Student: The target is an MmcQ/YjbR family DNA-binding protein from Rhizobium: MTDEDLISLALCLPEAAENSHFGTRDFRVRGKIFMTLPGPDFCVVKLTPDQQQMALATMPGDIMAVPGGWGLKGFARLFHHDADHETIRSLVQRAWRNVAPKSMALPEGSAPCRLRRSAANRPHNPRNRRARHHSR

The starting antibody Fv, numbered sequentially along each chain, is: VH: QVQLQESGPGLVKPSETLSLTCTVSGYSITSGDNWNWIRQPFGKGLEWMGYINYSGSTNFNPSLKNRVTISRDTSKNQFSLKLSSVTAADTAVYYCARANSYGLLDYWGQGTTVTVSS VL: DIQMTQSPSSLSASVGDRVTITCRASQDSKYELNWYQQKPGKAPKLLIYYLDMLHSGVPSRFSGSGSGTDYTFTISSLQPEDIATYFCQQKSEDTATFGGGTKLEIK

A model of the two together, with the target as the first chain:
């Protein structure tokens, strides 16, 4: 899954919004981060400890714990470039569910979602961003 | 390939304003990313001074206490640093650098030496 | 404010030696700690991001590790071209803080 596809997937979640911290892209619902893109090789998703352990057991090579105390809280590195797309979608949705208000519903199924990032509404250069970051 | 080049006076008098410009080629400064100024006094470490991002928003090192202004000229693909009320302690090599869409400082200028003469 | 204490401030070693440099942060970095190499007369170059991830094109003799507030940078077998000053760097919200640097020389 490309970074563009991952970002689209995250922004399709209810009330998901992109933000940043010192240029590092992050994805929030109601101000709470559920996913970040700290480098070209992986994203970080906020799983629970139990969800992280299940992911480590079932997806060796696609998931690693974040080092230290954050990894103990369930934060996980997801190597999304080589992982199965439905697996990535499931983990990103779980991360969103973990931080979103319980009253906020998650749509069922895999219905297509509109890209929420619009070139007209964001001060990004749309031409370069539509070509995406291809660095690895 | 992204390239950054610093330009400006190498000598500035005490109490005056240091002014530097970074010319960016191979990438538009409005396309994305954060455009940073970082300095290094001789024999010392690196000090991040601030950035201007692709949308024109700025953020500065709190230790520089309103002495820093960063602006851009998008028509020339340039961003600029002003540091007011300079002293000998502001003598340093000044770098401009890009923080990419991951927040990583991956492209740096060669640096320009600014001496504050006393 | 996050403070970064880097040690040693300078270091001499022989070609082939294992070199270790440390940084200590006043607060947990939340795994956003980077390492840079600055060769004499040149701008810094990113080597390692996110504690332990090698930047593209960086030789495998370079590595990073750490947890909490304590971080380690290692060169497994020192090469002559590794003469440089090395910096750790931590990010918080919208600011960055560099360590004081470690000047590495070859005996």
């Amino acid at each position: 899954m490309t970074d563009e596809d991952l970002i689209s997937l995250a922004l399709c979640l209810p009330e998901a919004a992109e933000n940043s911290h010192f240029g590092t892209r992050d994805f929030r619902v109601r101000g709470k981060i559920f996913m970040t893109l700290p480098g070209p090789d992986f994203c970080v998703v906020k799983l629970t400890p139990d969800q992280q352990q299940m992911a480590l057991a079932t997806m060796p090579g696609d998931i690693m714990a974040v080092p230290g105390g954050w990894g103990l809280k369930g934060f996980a590195r997801l190597f999304h470039h080589d992982a199965d797309h439905e697996t990535i979608r499931s983990l990103v949705q779980r991360a969103w569910r973990n931080v979103a208000p319980k009253s906020m519903a998650l749509p069922e199924g895999s219905a297509p979602c509109r890209l929420r990032r619009s070139a007209a509404n964001r001060p990004h250069n749309p031409r370069n961003r539509r070509a995406r970051h291809h660095s690895r | 390939q992204v390239q950054l080049q610093e330009s400006g006076p190498g000598l500035v008098k005490p109490s005056e304003t240091l002014s530097l410009t970074c010319t960016v080629s191979g990438y538009s400064i409005t396309s994305g990313d954060n455009w940073n100024w970082i300095r290094q006094p001789f024999g010392k470490g690196l000090e991040w001074m601030g950035y201007i991002n692709y949308s024109g928003s700025t953020n500065f090192n709190p230790s520089l206490k309103n002495r820093v202004t960063i602006s851009r000229d998008t028509s020339k693909n340039q961003f600029s640093l002003k540091l007011s009320s300079v002293t000998a302690a502001d003598t340093a090599v000044y770098y401009c650098a890009r923080a990419n869409s991951y927040g990583l400082l991956d492209y740096w200028g060669q640096g320009t030496t600014v001496t504050v003469s006393s | 404010d996050i403070q970064m204490t880097q040690s040693p401030s300078s270091l001499s070693a022989s070609v082939g030696d294992r070199v270790t440099i440390t940084c200590r942060a006043s607060q947990d970095s939340k795994y956003e700690l980077n390492w840079y190499q600055q060769k004499p007369g040149k701008a810094p170059k990113l080597l390692i991001y996110y504690l332990d991830m090698l930047h593209s094109g960086v030789p495998s003799r370079f590595s990073g590790s750490g947890s909490g507030t304590d971080y380690t940078f290692t060169i497994s077998s020192l090469q002559p071209e590794d003469i440089a000053t090395y910096f750790c760097q931590q990010k918080s919200e919208d600011t960055a803080t560099f360590g004081g640097g470690t000047k590495l020389e070859i005996k």

Tutor: Every structure and effect on binding here is a model's prediction, presumably a reasonable guess, but not a measurement.

Student: What does heavy-chain S101H with light-chain L33F/M53I do?

Tutor: Predicted binding is far weaker, and the model cannot place the antibody reliably. Beforehand, heavy-chain Ser101 grazes target residues 23–25, light-chain Met53 rests on target Asp41 and Phe42, and light-chain Leu33 has no lasting contact. Without a trustworthy complex, the cause is unclear. The starting design remains the current lead.

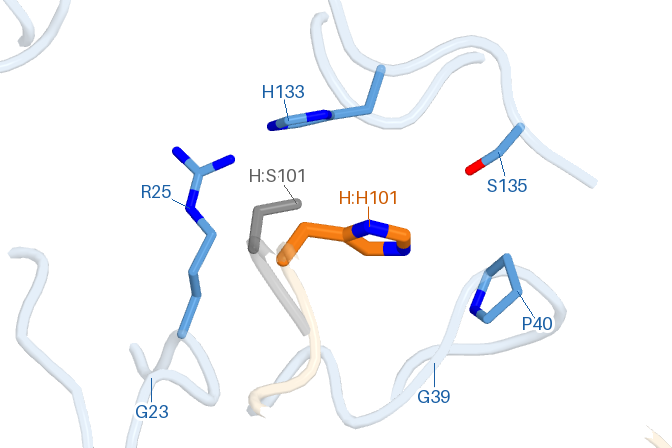
Heavy-chain S101H near target Gly23 and Arg25, overlaid on the earlier pose, with the old side chain gray, the new one orange and target residues blue. Throughout, dashed lines are the polar contacts of just the one model drawn; the text counts only contacts that most of the models share.

Student: How about heavy-chain Y54S/G103H with light-chain K30Q?

Tutor: This mutant is predicted to be strongly deleterious. Heavy-chain Gly103 makes a backbone-to-backbone hydrogen bond with target Gly23, whereas histidine only leans on it, and the antibody shifts. Such a close approach may leave little room for a side chain. Light-chain Gln30 keeps target Trp70 and adds Phe22, while heavy-chain position 54 stays out of contact.

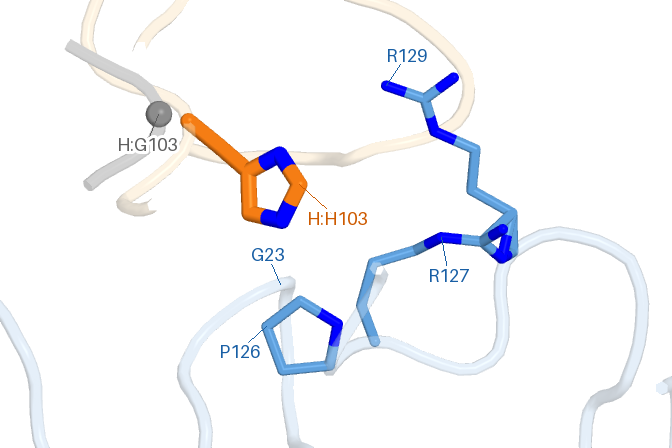
Heavy-chain G103H near target Gly23, with the old binder overlaid on the new pose.

Student: And heavy-chain N34L/S101N?

Tutor: Predicted binding is stronger, making this the current lead. Heavy-chain Asn34 only skims target Phe22 and Gly23, but leucine settles against both. A nonpolar side chain plausibly suits that exposed aromatic ring better than an amide. Heavy-chain position 101 remains peripheral, though we cannot separate the two replacements.

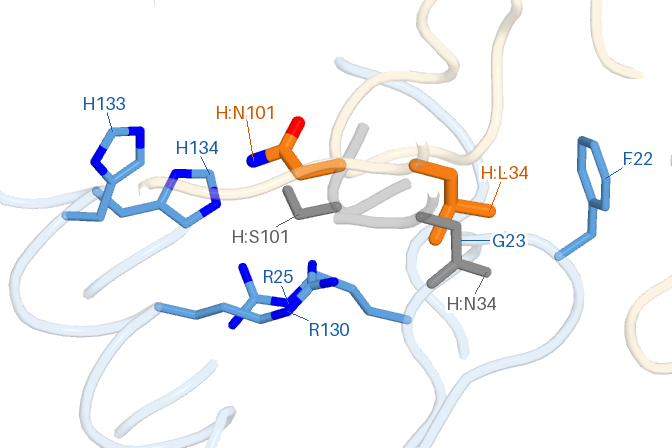
Heavy-chain N34L/S101N with target Phe22, Gly23 and Arg25.

Student: What happens with heavy-chain N101S and light-chain Y49S/E93M?

Tutor: They give much weaker predicted binding. Light-chain Tyr49 lies against target Gly39 and Pro40 and hydrogen-bonds to Asp41, while light-chain Glu93 pairs its backbone with that of target Phe22. Neither replacement holds a contact, and the pose moves. These losses seem likelier causes than restoring the peripheral heavy-chain Ser101.

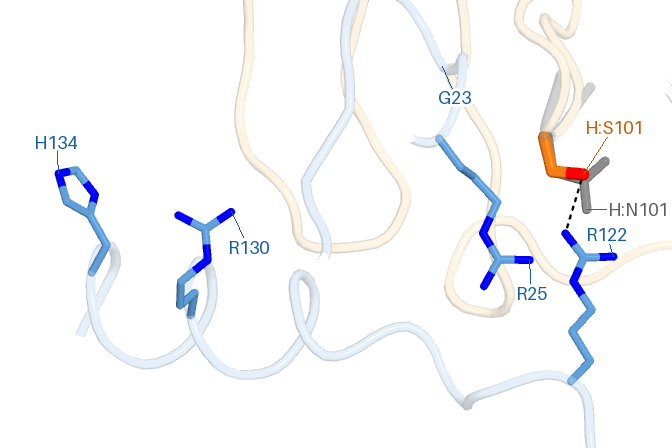
Heavy-chain N101S near target Gly23 and Arg25.

Student: What about heavy-chain L34V with light-chain D94Q/T95M?

Tutor: The combination is predicted to be highly deleterious. The shorter heavy-chain Val34 no longer reaches target Phe22, and light-chain Gln94 loses the aspartate's hydrogen bond to that residue's backbone. Light-chain position 95 only brushes the same phenylalanine either way. The antibody shifts, perhaps because its grip on this loop loosens.

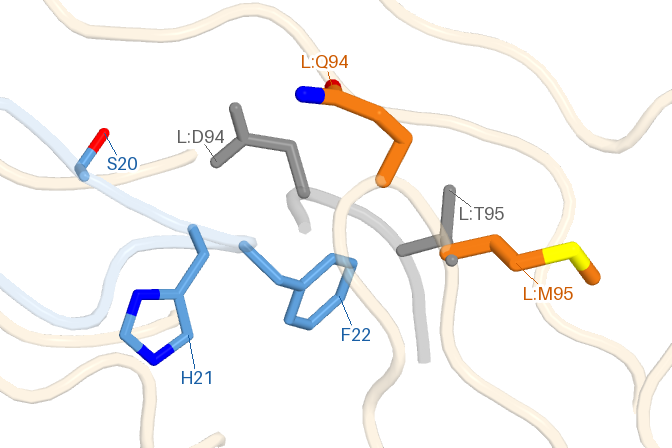
Light-chain D94Q/T95M beside target His21 and Phe22.

Student: How does heavy-chain D33G with light-chain Y31G/T95S fare?

Tutor: It is predicted to be beneficial and becomes the current lead. Light-chain Tyr31 touches target Val66, Pro67 and Trp70 and hydrogen-bonds to the Pro67 backbone, all of which glycine gives up. Heavy-chain position 33 stays out of contact, and light-chain position 95 stays marginal. The pose shifts, and light-chain Asp94 loses its bond to target Phe22, so that bond appears dispensable. The contacts don't explain the gain.

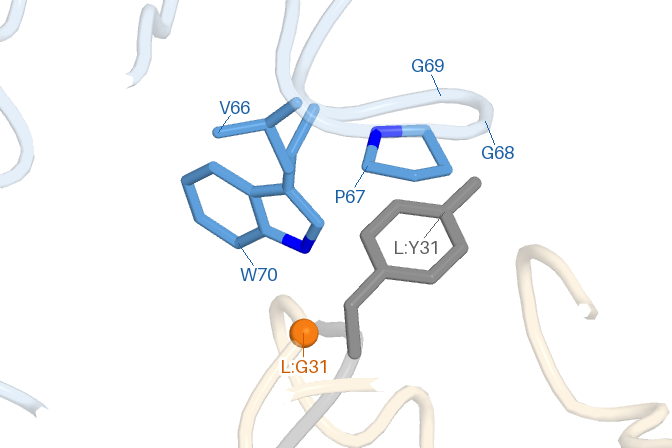
Light-chain Y31G beside target Val66, Pro67 and Trp70.

Student: What comes of heavy-chain Y27E/L34S/Y102Q?

Tutor: Predicted binding is far weaker, with no dependable placement of the antibody. In the current lead, heavy-chain Tyr102 spans target Leu37 through Pro40 and hydrogen-bonds to Asp3 and, through the backbone, Thr24. Glutamine lacks that broad ring, and serine lacks the nonpolar bulk that heavy-chain Leu34 offers target Phe22. Either loss could matter. Heavy-chain Tyr27 has no regular contact to lose.

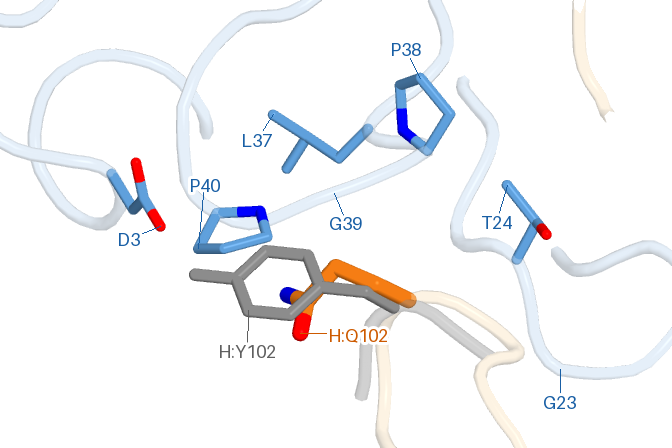
Heavy-chain Y102Q with target Asp3, Thr24 and Leu37 through Pro40.

Student: And heavy-chain A99V with light-chain L33F/L51V?

Tutor: Here predicted binding is stronger, and all three carry forward in the current lead. Heavy-chain Ala99 hardly reaches target Phe22, whereas valine presses against it, plausibly burying more of the ring. Light-chain Val51 keeps the leucine's contact with target Pro67. Light-chain Phe33 makes no lasting contact, and its presence here suggests it does not, alone, explain the first mutant's result.

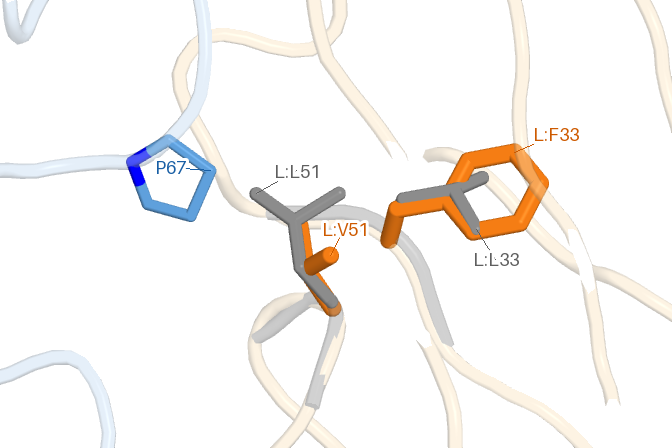
Light-chain L33F/L51V with target Pro67.

Student: What is the effect of heavy-chain Y102V with light-chain D52N?

Tutor: The pair is predicted to be strongly deleterious. Of heavy-chain Tyr102's many contacts, valine retains only target Gly39. Meanwhile, light-chain Asp52's salt bridge with target Arg77 becomes a hydrogen bond from neutral asparagine. Lost surface and lost charge pairing may both contribute.

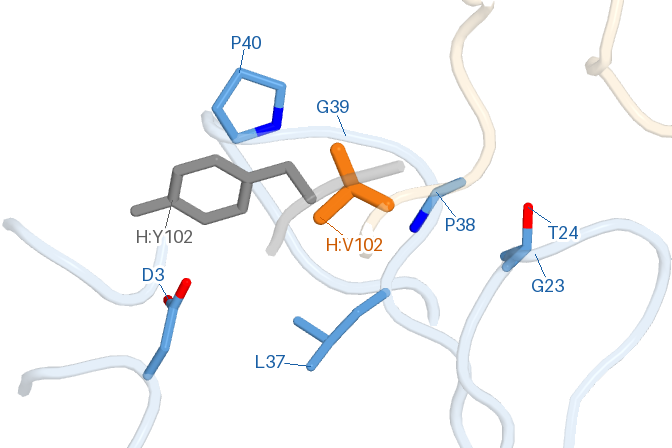
Heavy-chain Y102V with target Asp3, Thr24 and Leu37 through Pro40.

Student: How about heavy-chain Y102D with light-chain Y50H/E93T?

Tutor: Predicted binding is much weaker, and the antibody docks differently. Light-chain Tyr50 normally lies against target Pro38, Phe42, Val66 and Arg77. Now light-chain His50 meets target Arg94, heavy-chain Asp102 bonds to target Ser90, and light-chain Thr93 leaves target Phe22 for Gln53 and Met54. Smaller, more polar side chains probably cannot hold the largely nonpolar surface that the two tyrosines cover.

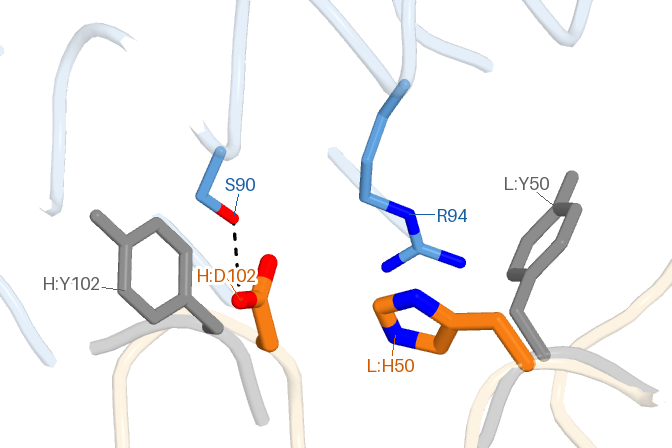
Heavy-chain Y102D and light-chain Y50H with target Ser90 and Arg94, the old binder overlaid on the new pose.

Student: What does light-chain Y49Q/V51Y do?

Tutor: It makes predicted binding far weaker. Light-chain Gln49 keeps none of the tyrosine's contacts with target Gly39 through Phe42, including two hydrogen bonds to Asp41. Light-chain Tyr51 still touches target Pro67, but heavy-chain Gly103 loses its bond to target Gly23. As with the earlier serine at light-chain position 49, polarity alone seems a poor substitute for a ring that positions a hydroxyl.

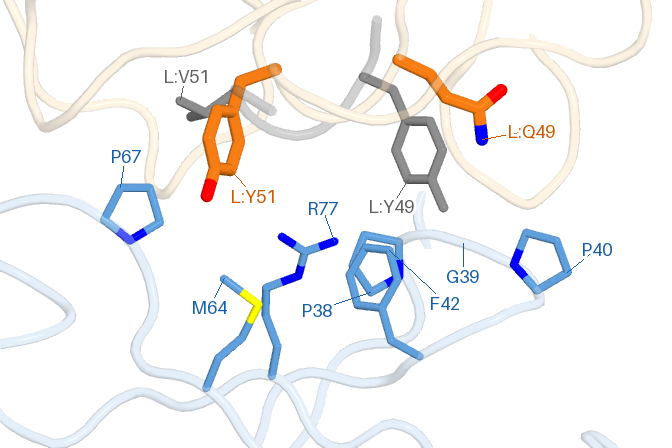
Light-chain Y49Q/V51Y with target Gly39, Pro40, Phe42 and Pro67.

Student: And heavy-chain N101R/G103N?

Tutor: A strongly deleterious effect is predicted. Heavy-chain Asn103 gains a hydrogen bond to target Thr24 but forfeits glycine's backbone bond to Gly23, while heavy-chain Arg101 merely grazes target Asp3. The pose shifts, pulling heavy-chain Val99 off target Phe22 and heavy-chain Tyr102 off target Leu37. As with histidine, a side chain at heavy-chain position 103 may disturb the close fit.

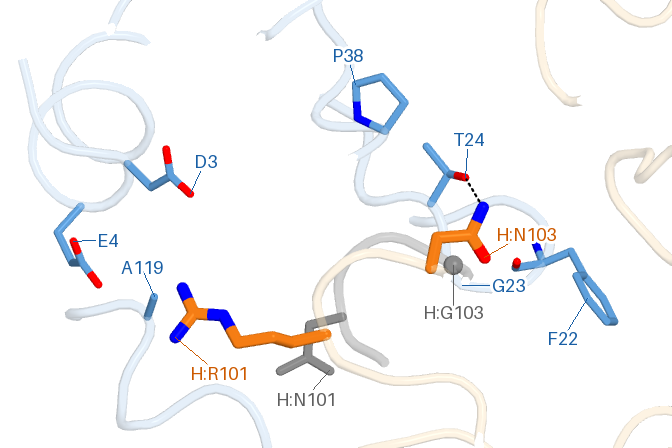
Heavy-chain N101R/G103N with target Asp3, Gly23 and Thr24.

Student: What about heavy-chain V99T with light-chain G31Y/M53V?

Tutor: Predicted binding is weaker, though less drastically. The restored light-chain Tyr31 regains target Val66 and Trp70, but the antibody shifts. Light-chain Val53 keeps target Phe42 and loses Asp41, and light-chain Tyr49 also loses a hydrogen bond to that aspartate. Heavy-chain Thr99 still meets target Phe22, with a more polar surface. Extra contacts at the edge apparently don't offset the other changes.

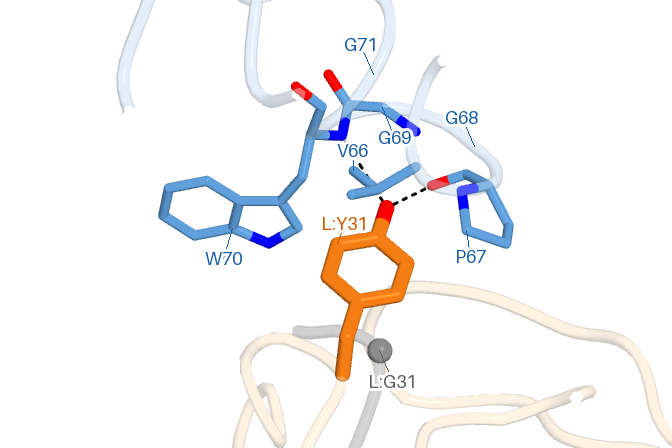
Light-chain G31Y beside target Val66, Pro67 and Trp70.

Student: How does heavy-chain N100Q/L104R with light-chain S95F fare?

Tutor: It is predicted to be deleterious. All three positions only skim the target, before and after. However, heavy-chain Tyr102 loses target Leu37 and its backbone bond to Thr24, and heavy-chain Leu34 loses target Gly23. The larger side chains may act indirectly, perhaps by reshaping CDR-H3.

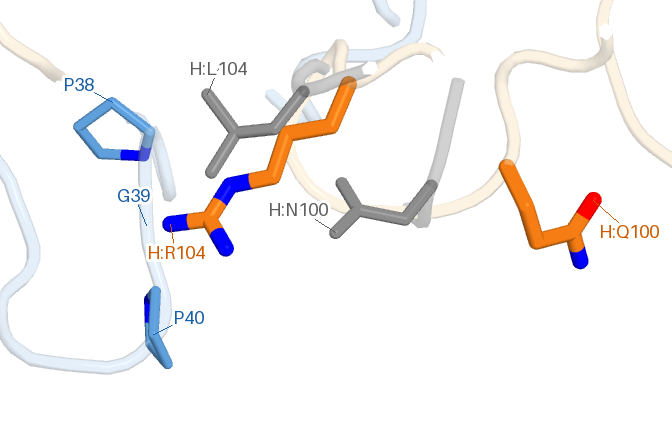
Heavy-chain N100Q/L104R near target Pro38, Gly39 and Pro40.

Student: What happens with heavy-chain N53R/Y54V and light-chain Y50D?

Tutor: Predicted binding is far weaker. Neither heavy-chain position engages the target, which casts suspicion on light-chain Asp50. It still touches target Pro38 and Phe42 and makes a backbone hydrogen bond with Arg77, but loses Val66. Placing a charge against nonpolar side chains is probably costly.

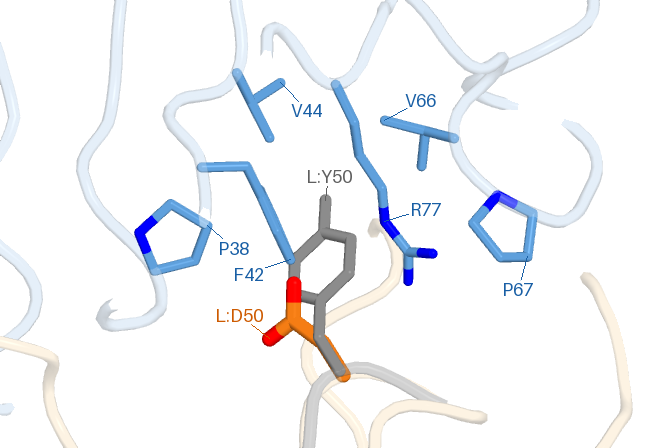
Light-chain Y50D with target Pro38, Phe42, Val66 and Arg77.

Student: Which design comes out best overall?

Tutor: The current lead, with heavy-chain D33G/N34L/A99V/S101N and light-chain Y31G/L33F/L51V/T95S. Its predicted binding is far stronger than the starting design's, and its interface is modelled confidently. Its sequence is: VH: QVQLQESGPGLVKPSETLSLTCTVSGYSITSGGLWNWIRQPFGKGLEWMGYINYSGSTNFNPSLKNRVTISRDTSKNQFSLKLSSVTAADTAVYYCARVNNYGLLDYWGQGTTVTVSS VL: DIQMTQSPSSLSASVGDRVTITCRASQDSKGEFNWYQQKPGKAPKLLIYYVDMLHSGVPSRFSGSGSGTDYTFTISSLQPEDIATYFCQQKSEDSATFGGGTKLEIK

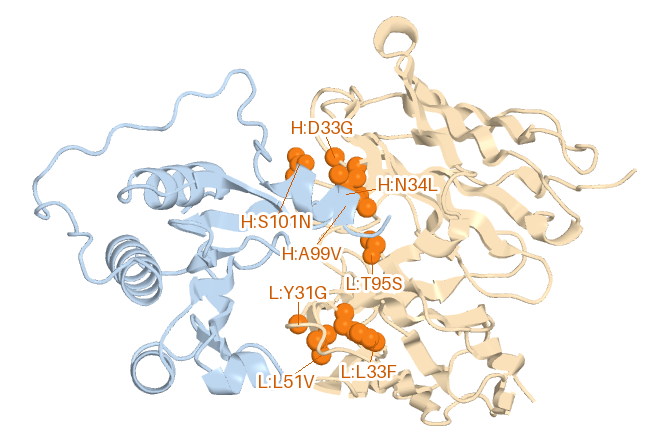
The whole final complex, with the target pale blue, the binder pale orange and side chains that differ from the start as orange spheres.

Student: So what does this target want from a binder?

Tutor: The predictions favor a nonpolar cradle for target Phe22, with heavy-chain Leu34 and Val99 joining heavy-chain Trp48 and Tyr51. They favor backbone hydrogen bonds to that loop, from light-chain Glu93 to target Phe22 and from heavy-chain Gly103 to target Gly23.

Across target Leu37 through Phe42, they favor tyrosines at heavy-chain 102 and light-chain 49 and 50. The rings cover the surface, and the first two also bond to target Asp3 and Asp41, respectively. Beside them, light-chain Met53 covers target Phe42, and a negative charge at light-chain 52 suits target Arg77. Near target Trp70, light-chain position 31 needs no large side chain.

They disfavor shrinking those tyrosines, adding a side chain at heavy-chain 103, shortening heavy-chain Leu34, and crowding CDR-H3 with arginine. Since replacements always come in groups here, each single-position preference remains an inference.